# A minibinder interface on a peptidase A2 domain

The binder covers the edge and face of a β-sheet, together with a neighboring helix, on the peptidase A2 domain-containing protein of a Dehalococcoidia bacterium. Exposed backbone and nonpolar side chains lie here among charged residues.

Target sequence: MIRGYFLPTNQEAPPPYVIGLIDIPEVGVVGMEVRFLIDTGSDRTLIGDIDSDRMARYYSVNAGNLDEGVPSQGIGGIVSTREAQATLQLEDFSTSLKIDILQPIPGQQPTVPSLLGRDVLSHFALFMEDRTSRVLLLEPAEADNLQVA

Starting minibinder, 83 residues: EIYKNDRLILERLKARPNGDPVVRIYTPDGRVVFAWDGEFVAIFDVNVDRKAFFKKLLAYRRGEVSPEEFIEEAIDFFAEQLQ

Here is the predicted structure of the unmutated complex.
Amino acid sequence: MIRGYFLPTNQEAPPPYVIGLIDIPEVGVVGMEVRFLIDTGSDRTLIGDIDSDRMARYYSVNAGNLDEGVPSQGIGGIVSTREAQATLQLEDFSTSLKIDILQPIPGQQPTVPSLLGRDVLSHFALFMEDRTSRVLLLEPAEADNLQVA
Amino acid sequence: EIYKNDRLILERLKARPNGDPVVRIYTPDGRVVFAWDGEFVAIFDVNVDRKAFFKKLLAYRRGEVSPEEFIEEAIDFFAEQLQ
């Protein structure tokens, strides 16, 4: 079981997220904490420009040396994306994946959070209940043990 | 700045302009093994029990321990793991 939570915001429906540790050996990132917003609409997991900016500050990395990913379209033009082989840990769960990394735009505040996509979410049953503030990623055996009236 | 033992050096800076503390833990030869700025934790390239540390981090993020308790637990963890 992986326990998430709703991000406290001024939004009516706060978004659900989980905390992970990410390794990106190609750029020397080891054990970086990332808050992933759960995004069932994304095929792939993304490091947003908020976290890629922190990554650059703390690891002195140049993600610009990574392979180019799929470009993102934004109001200010095309936003650069890179991809890298990574290992993601969520509590006791670990997986290797190809992750997208959104590069920050120089001179602009980063605004894009990291997203946990279906490449990771497909390993779990997602349980969300706003009334009880519960966000859970359940393994199949745990989901099978849920009681149904 | 506080020394915890002869294997690790803890550097606790005064709060950032926004009030958040900055903590770094490194070996006496200057290798950084842990960084925390109140919003973000990073573990640098060290051979440690990642799952054990992550459980401590999650306890902190869930509010089960205070920021000061988490910092002390992190120092003890890296001291034990790095010899």
């Amino acid at each position: 079981m992986i326990r998430g939570y709703f991000l406290p915001t001024n939004q009516e429906a706060p978004p659900p997220y989980v905390i992970g540790l990410i390794d990106i050996p190609e750029v020397g990132v080891v054990g970086m904490e990332v808050r992933f917003l759960i995004d069932t609409g994304s095929d792939r997991t993304l490091i947003g420009d908020i976290d890629s900016d922190r990554m650059a500050r703390y690891y002195s990395v140049n993600a610009g040396n990574l392979d180019e990913g799929v470009p993102s379209q934004g109001i200010g033009g095309i936003v650069s994306t890179r991809e890298a082989q990574a290992t993601l840990q969520l509590e006791d769960f670990s997986t290797s994946l190809k992750i997208d990394i959104l590069q920050p735009i120089p001179g602009q505040q980063p605004t894009v959070p990291s997203l946990l996509g279906r490449d990771v979410l497909s390993h779990f049953a997602l349980f969300m209940e706003d009334r009880t503030s519960r966000v859970l990623l359940l393994e199949p055996a745990e989901a099978d043990n849920l009681q149904v009236a | 700045e506080i020394y915890k033992n002869d294997r690790l050096i803890l550097e606790r800076l005064k709060a950032r302009p926004n009030g958040d503390p900055v903590v770094r833990i490194y070996t006496p030869d200057g290798r950084v093994v842990f960084a925390w700025d109140g919003e973000f934790v990073a573990i640098f390239d060290v051979n440690v029990d990642r799952k054990a540390f992550f459980k401590k981090l999650l306890a902190y993020r869930r509010g089960e321990v205070s920021p000061e308790e988490f910092i002390e637990e992190a120092i003890d963890f890296f001291a034990e793991q790095l010899q």

All structures and binding effects are computed predictions, and experiments might show otherwise.

Initially, the binder's edge strand, residues 40–44, pairs with target G31 and E33 and rests against target Y58 and Y59. The binder's first helix lies across target I19–L21 and Q89–D92.

## The edge strand and the helix face

D37Q/I43M/K51R is predicted to be binding-neutral, so the starting design remains the running best. Binder Q37 retains the hydrogen bond to target Y58, and M43 keeps the backbone pairing with target G31. Binder R51 adds a salt bridge to target D92 without evident benefit.

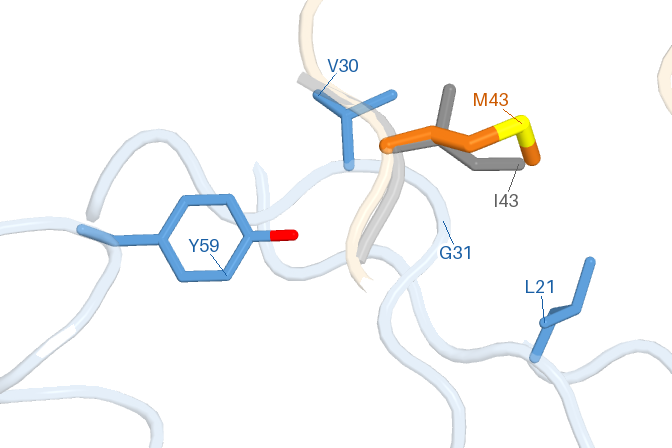
I43M near target G31 and Y59, with the old side chain gray, the new one orange and target residues blue. Dashes in these pictures mark polar contacts in a single prediction; some don't hold up in repeat predictions, and the text doesn't count them.

Following E39D/R50K/F54L, predicted binding is greatly enhanced, and this mutant becomes the running best. The shorter acid at binder position 39 trades its salt bridge with target R54 for one with R35, adding a backbone hydrogen bond. Binder K50 still pairs with target D23 and now touches V30. Binder L54 gives up target I19 and E91 but retains G20, L21, Q89 and L90. Leucine may fit this patch more comfortably, although no change is isolated.

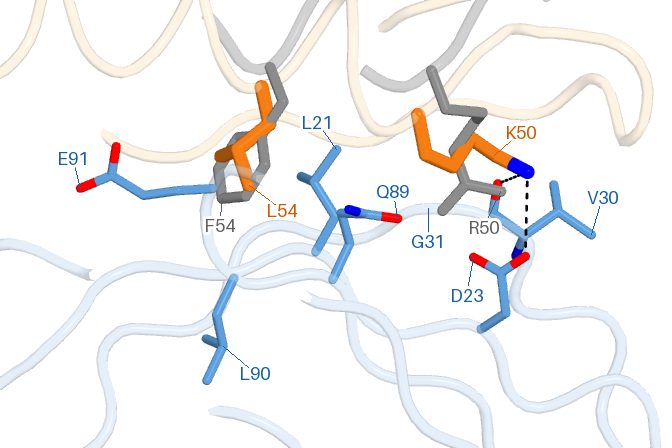
F54L and R50K beside target L21, D23, V30 and Q89.

Consider I43F/V46F/K51L: it badly hurts modelled binding. Binder F43 keeps its backbone bonds and reaches target L21, but F46 only grazes target V30. Binder L51 loses lysine's salt bridge to target D92 and its contact with Q89. Either the lost charge or the added aromatic bulk could be responsible.

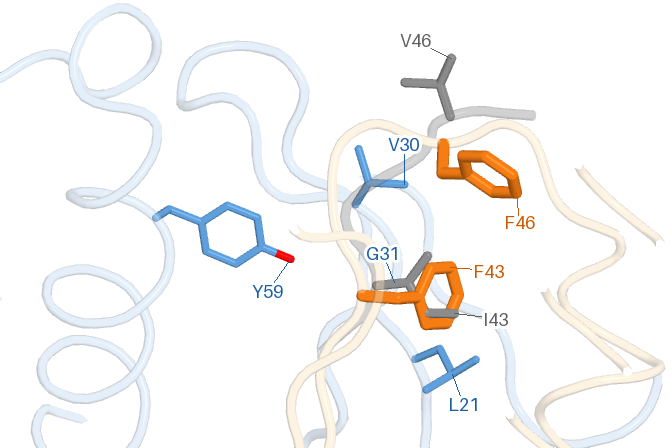
I43F and V46F near target L21, V30 and G31.

## The helix arginines and the target's tyrosines

In silico, the F40W/L58N/R61I/R62W mutant's affinity declines sharply relative to the running best. No reliable bound arrangement emerges, leaving its contacts unknown. The changes remove binder L58, which lies against target I19 and E91, and the arginines that pair with target E33 and E91. Losing these partners plausibly unseats the end of the helix.

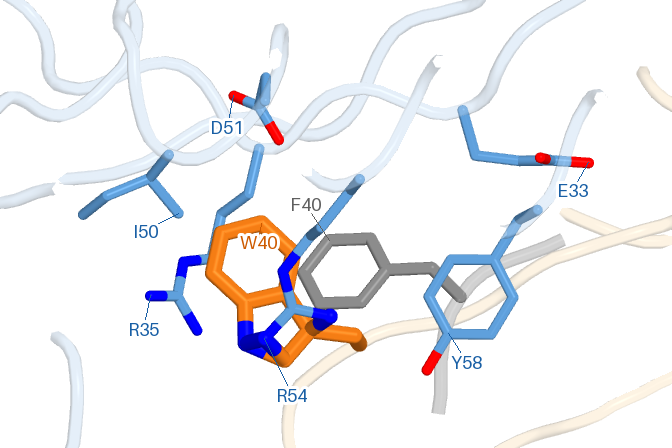
F40W with target E33, R35, R54 and Y58.

For the N5D/V41A/F44K mutant, predicted binding strength persists, and the running best stands. Binder A41 preserves the hydrogen bonds to target E33, which use the binder's backbone. Binder K44 leaves target Y58 but stays against Y59, while binder A35 and F40 gain packing with target Y58, perhaps compensating. Binder position 5 makes no lasting contact.

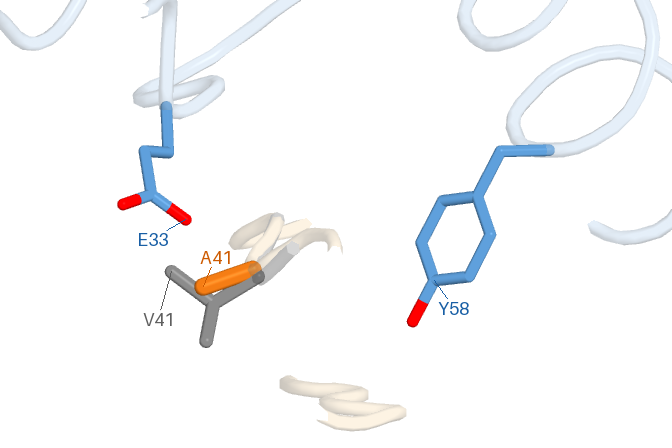
V41A beside target E33 and Y58.

V32I/K51Q/L54K is a large predicted loss for binding. Binder K54 hydrogen-bonds to the backbone of target I19 but abandons Q89 and L90, and placing a charge in leucine's site is probably costly. Binder Q51 reduces the salt bridge with target D92 to a hydrogen bond, another possible penalty. Binder position 32 stays off the interface.

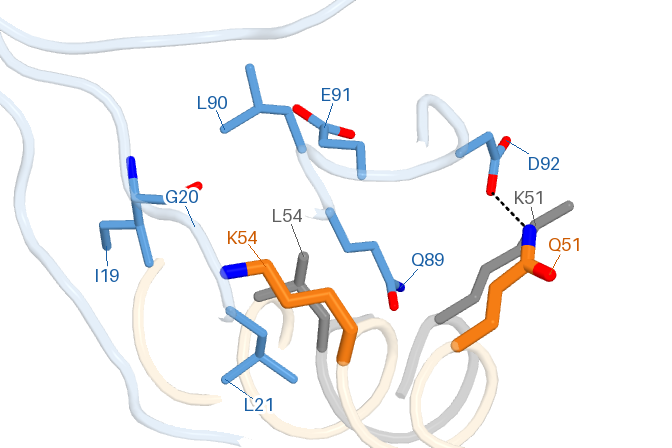
L54K and K51Q among target I19, L21, Q89 and D92.

Following I43V/L57V/R61Y/R62L, computed binding is greatly reduced. Binder V43 loses its backbone pairing with target G31, and V57 shifts from target E33 to I19. Binder Y61 lies against target Y5, I19 and R35, while L62 merely brushes the surface. Neither replaces the arginines' salt bridges, so weakened strand pairing and lost charge pairing may both contribute.

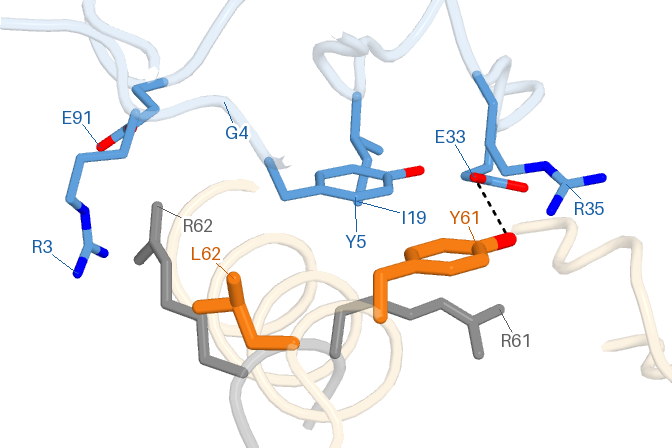
R61Y and R62L near target Y5, I19, E33 and E91.

Turning to V32K/F40W/F44L, predicted binding hardly changes, and the mutant is not retained. Binder W40 lies against target M32, R54 and Y58 and hydrogen-bonds to the E33 backbone. Binder L44 contacts both target tyrosines as phenylalanine does, and K32 has no stable partner. This tolerance suggests that the earlier loss involving F40W comes mainly from the accompanying helix changes.

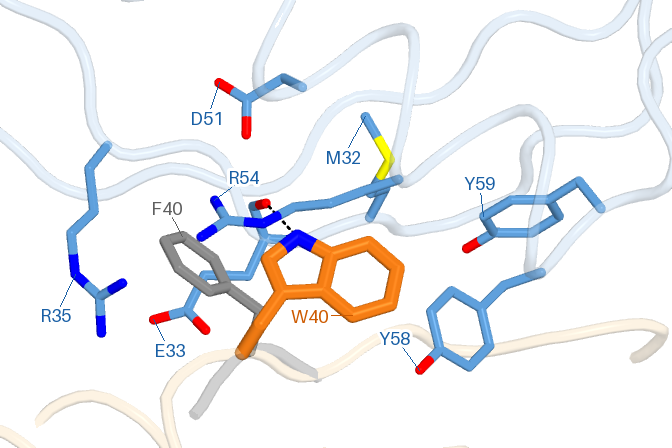
F40W among target M32, E33, R54 and Y58.

In silico, the V32L/V41A/F44Y/A74L mutant's affinity improves over the running best, and all four changes carry forward. Binder Y44 keeps its packing against target Y58 and Y59 and adds a hydrogen bond to the Y58 backbone. Binder A41 retains strand pairing, F40 settles against target M32 and Y58, and D39 regains target R54. The added bond may help, but binder L32 and L74, despite lacking steady target contacts, could act through the fold.

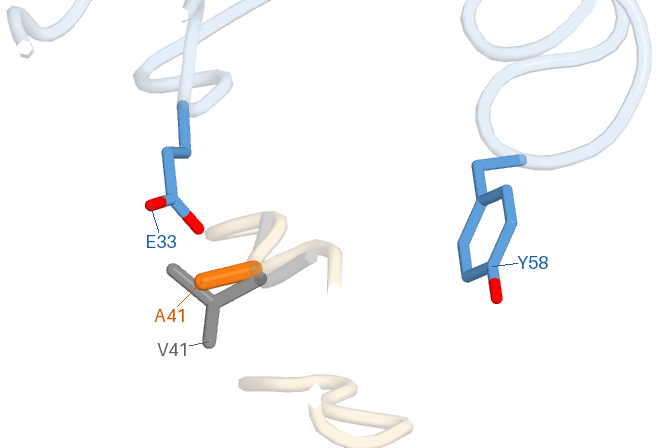
V41A with target E33 and Y58.

## The target's acidic residues and sheet edge

For the D37V/K50Q/F53Y/R61D mutant, expected binding strength shrinks markedly. Binder V37 cannot preserve the hydrogen bond to target Y58, and Q50 replaces the salt bridge to target D23 with a hydrogen bond. Binder Y53 still touches target L21, while D61 switches partners from target E33 to R35. Binder I43 also loses its pairing with target G31. The new salt bridge apparently cannot offset these losses.

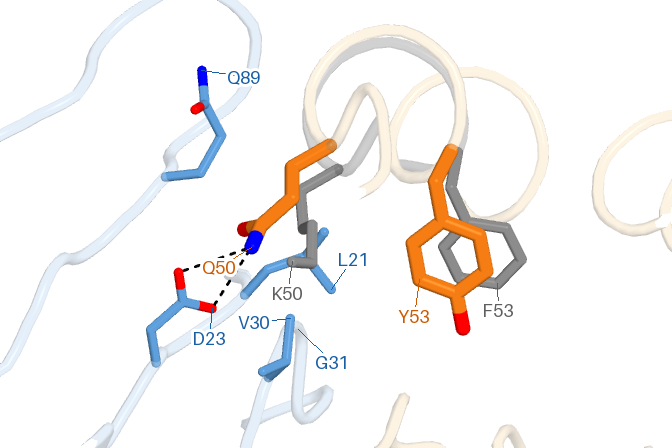
K50Q and F53Y near target L21, D23 and V30.

A41Y/L57N/L58Y/R62M is a large loss for modelled binding, despite new contacts. Binder Y41 reaches target L21, N57 hydrogen-bonds to target E33, and the tyrosine at binder position 58 bonds to the backbone of target R3 and I19. Binder M62 touches target Y5 but forfeits arginine's salt bridge to E91. That loss, or the strain of fitting larger rings, may outweigh the additions.

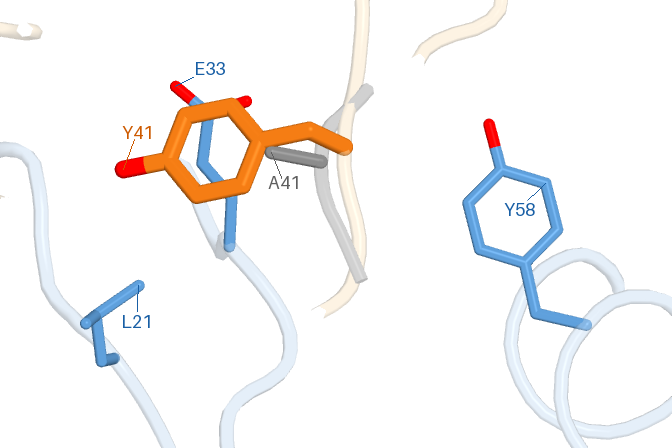
A41Y beside target L21, E33 and Y58.

Consider A42S/L58F/R61L/R62M: it substantially weakens predicted binding. Binder S42 keeps alanine's contact with target Y59, and F58 exchanges target E91 for R3. Binder L61 and M62 rest against target I19 and Y5, respectively, but the salt bridges to target E33 and E91 disappear. Nonpolar contact seems a poor substitute beside these acids.

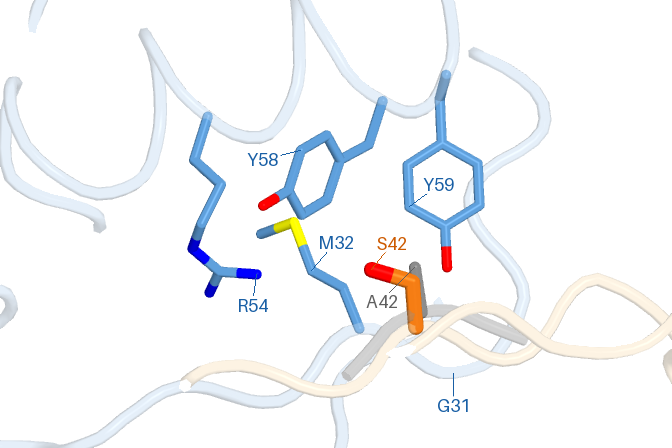
A42S near target M32, Y58 and Y59.

In silico, the A35V/I43A/F53K/R61Q mutant's affinity falls far below the running best, and its placement on the target is uncertain. Only the former contacts offer clues: lysine replaces a ring lying against target L21, glutamine removes the charge paired with target E33, and alanine shortens the side chain beside target G31. Valine also adds bulk near target Y58.

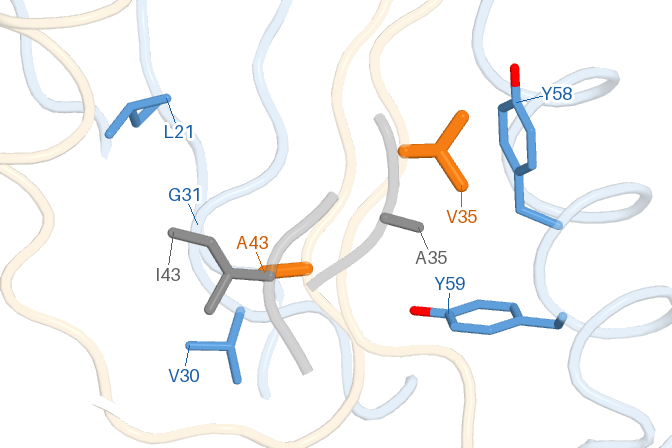
I43A and A35V with target G31, Y58 and Y59.

## The edge strand and its flanking loops

For the F40K/D45V/V46M/K51H mutant, computed binding strength shrinks. Binder K40 loses phenylalanine's packing with target M32 and Y58 and brings a positive charge near target R35 and R54, where repulsion is likely. Binder H51 loses the salt bridge to target D92. Binder V45 and M46 meet target V30 much as their predecessors do.

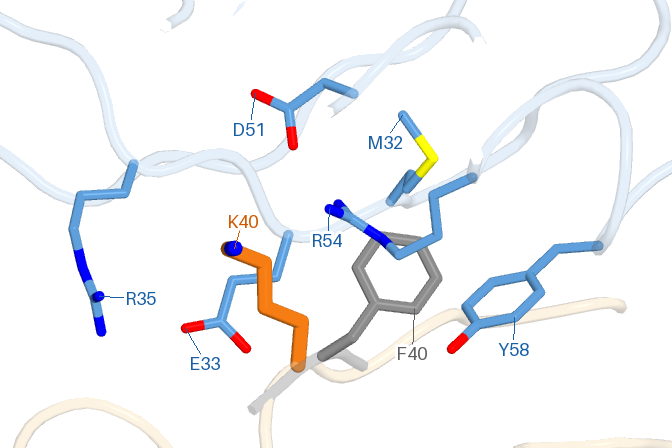
F40K among target M32, R35, R54 and Y58.

R16K/V33I/Y44K is a predicted gain for binding and becomes the running best. Binder K44 keeps the hydrogen bond to the target Y58 backbone and the contact with Y59, but no longer packs against Y58. Binder positions 16 and 33 have no persistent target contacts. Elsewhere, binder A42 gains target M32, K50 packs against target V30 and D39 makes a backbone hydrogen bond to target R35, while K51 loses its salt bridge. These contacts do not clearly explain the gain, and K44 also occurs in an earlier neutral mutant.

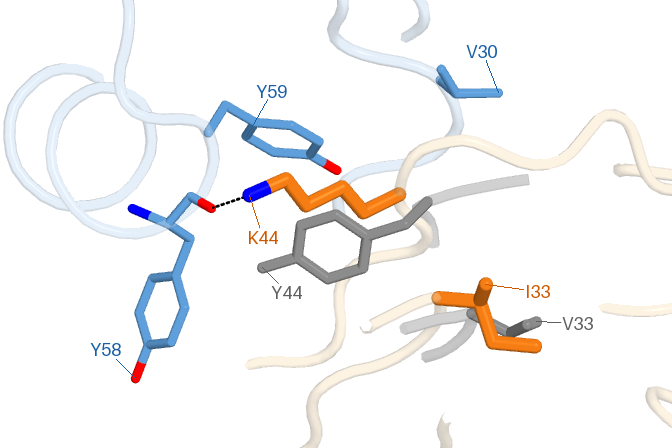
Y44K and V33I with target V30, Y58 and Y59.

Following D39G/K44Q/K51L, predicted binding is greatly reduced. Binder Q44 reproduces lysine's contacts, and L51 still touches target D92. Binder G39 keeps the backbone bond to target R35 but loses the salt bridge to R54. Poorer charge complementarity and a more flexible loop are possible causes.

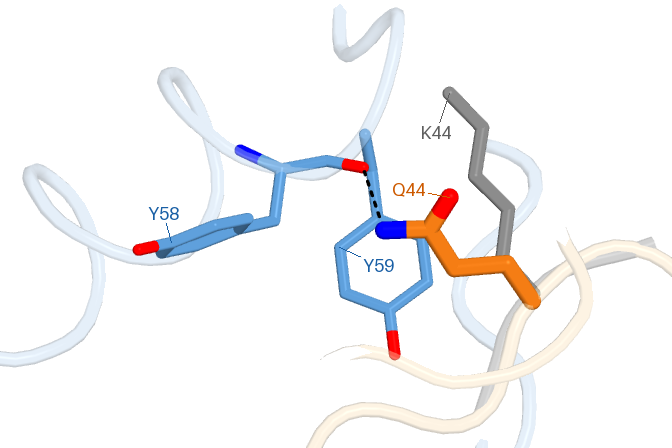
K44Q beside target Y58 and Y59.

## The assembled interface

The overall best design carries R16K/V32L/V33I/E39D/V41A/F44K/R50K/F54L/A74L. It is predicted to bind far better than the start, with a confidently modelled interface.

Final sequence: EIYKNDRLILERLKAKPNGDPVVRIYTPDGRLIFAWDGDFAAIKDVNVDKKAFLKKLLAYRRGEVSPEEFIEELIDFFAEQLQ

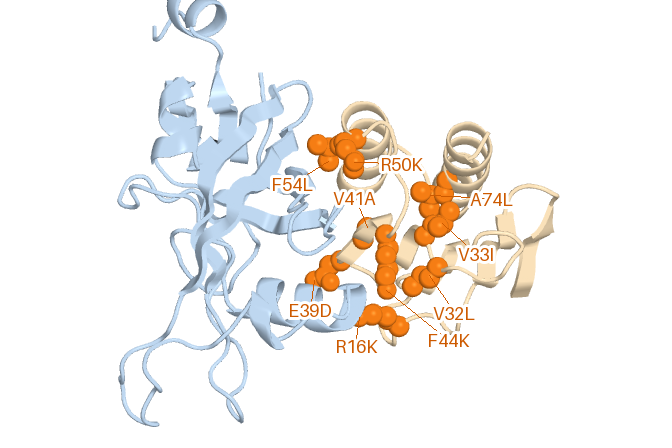
The final complex, with the target pale blue, the binder pale orange and side chains that differ from the start as orange spheres.

Because the changes come in groups, preferences at individual positions remain inferences. The predictions favor a binder strand whose positions 41 and 43 pair with the backbone of target E33 and G31. Alanine suffices at 41, and isoleucine or methionine suits 43. Binder position 40 favors an aromatic ring against target M32, R54 and Y58, whereas 44 accepts phenylalanine, tyrosine, leucine or lysine.

On the binder helix, the predictions favor F53, L54 and L58 as nonpolar cover around target I19 and L21. Complementary charges surround them: binder K50 meets target D23, lysine or arginine at 51 faces target D92, and binder R61 and R62 pair with target E33 and E91. In the binder's loop, D39 suits target R35 and R54.

The predictions disfavor stripping away these charges, placing lysine at binder positions 40, 53 or 54, and disrupting the strand pairing. Extra contacts do not rescue any mutant that gives up binder R61 or R62.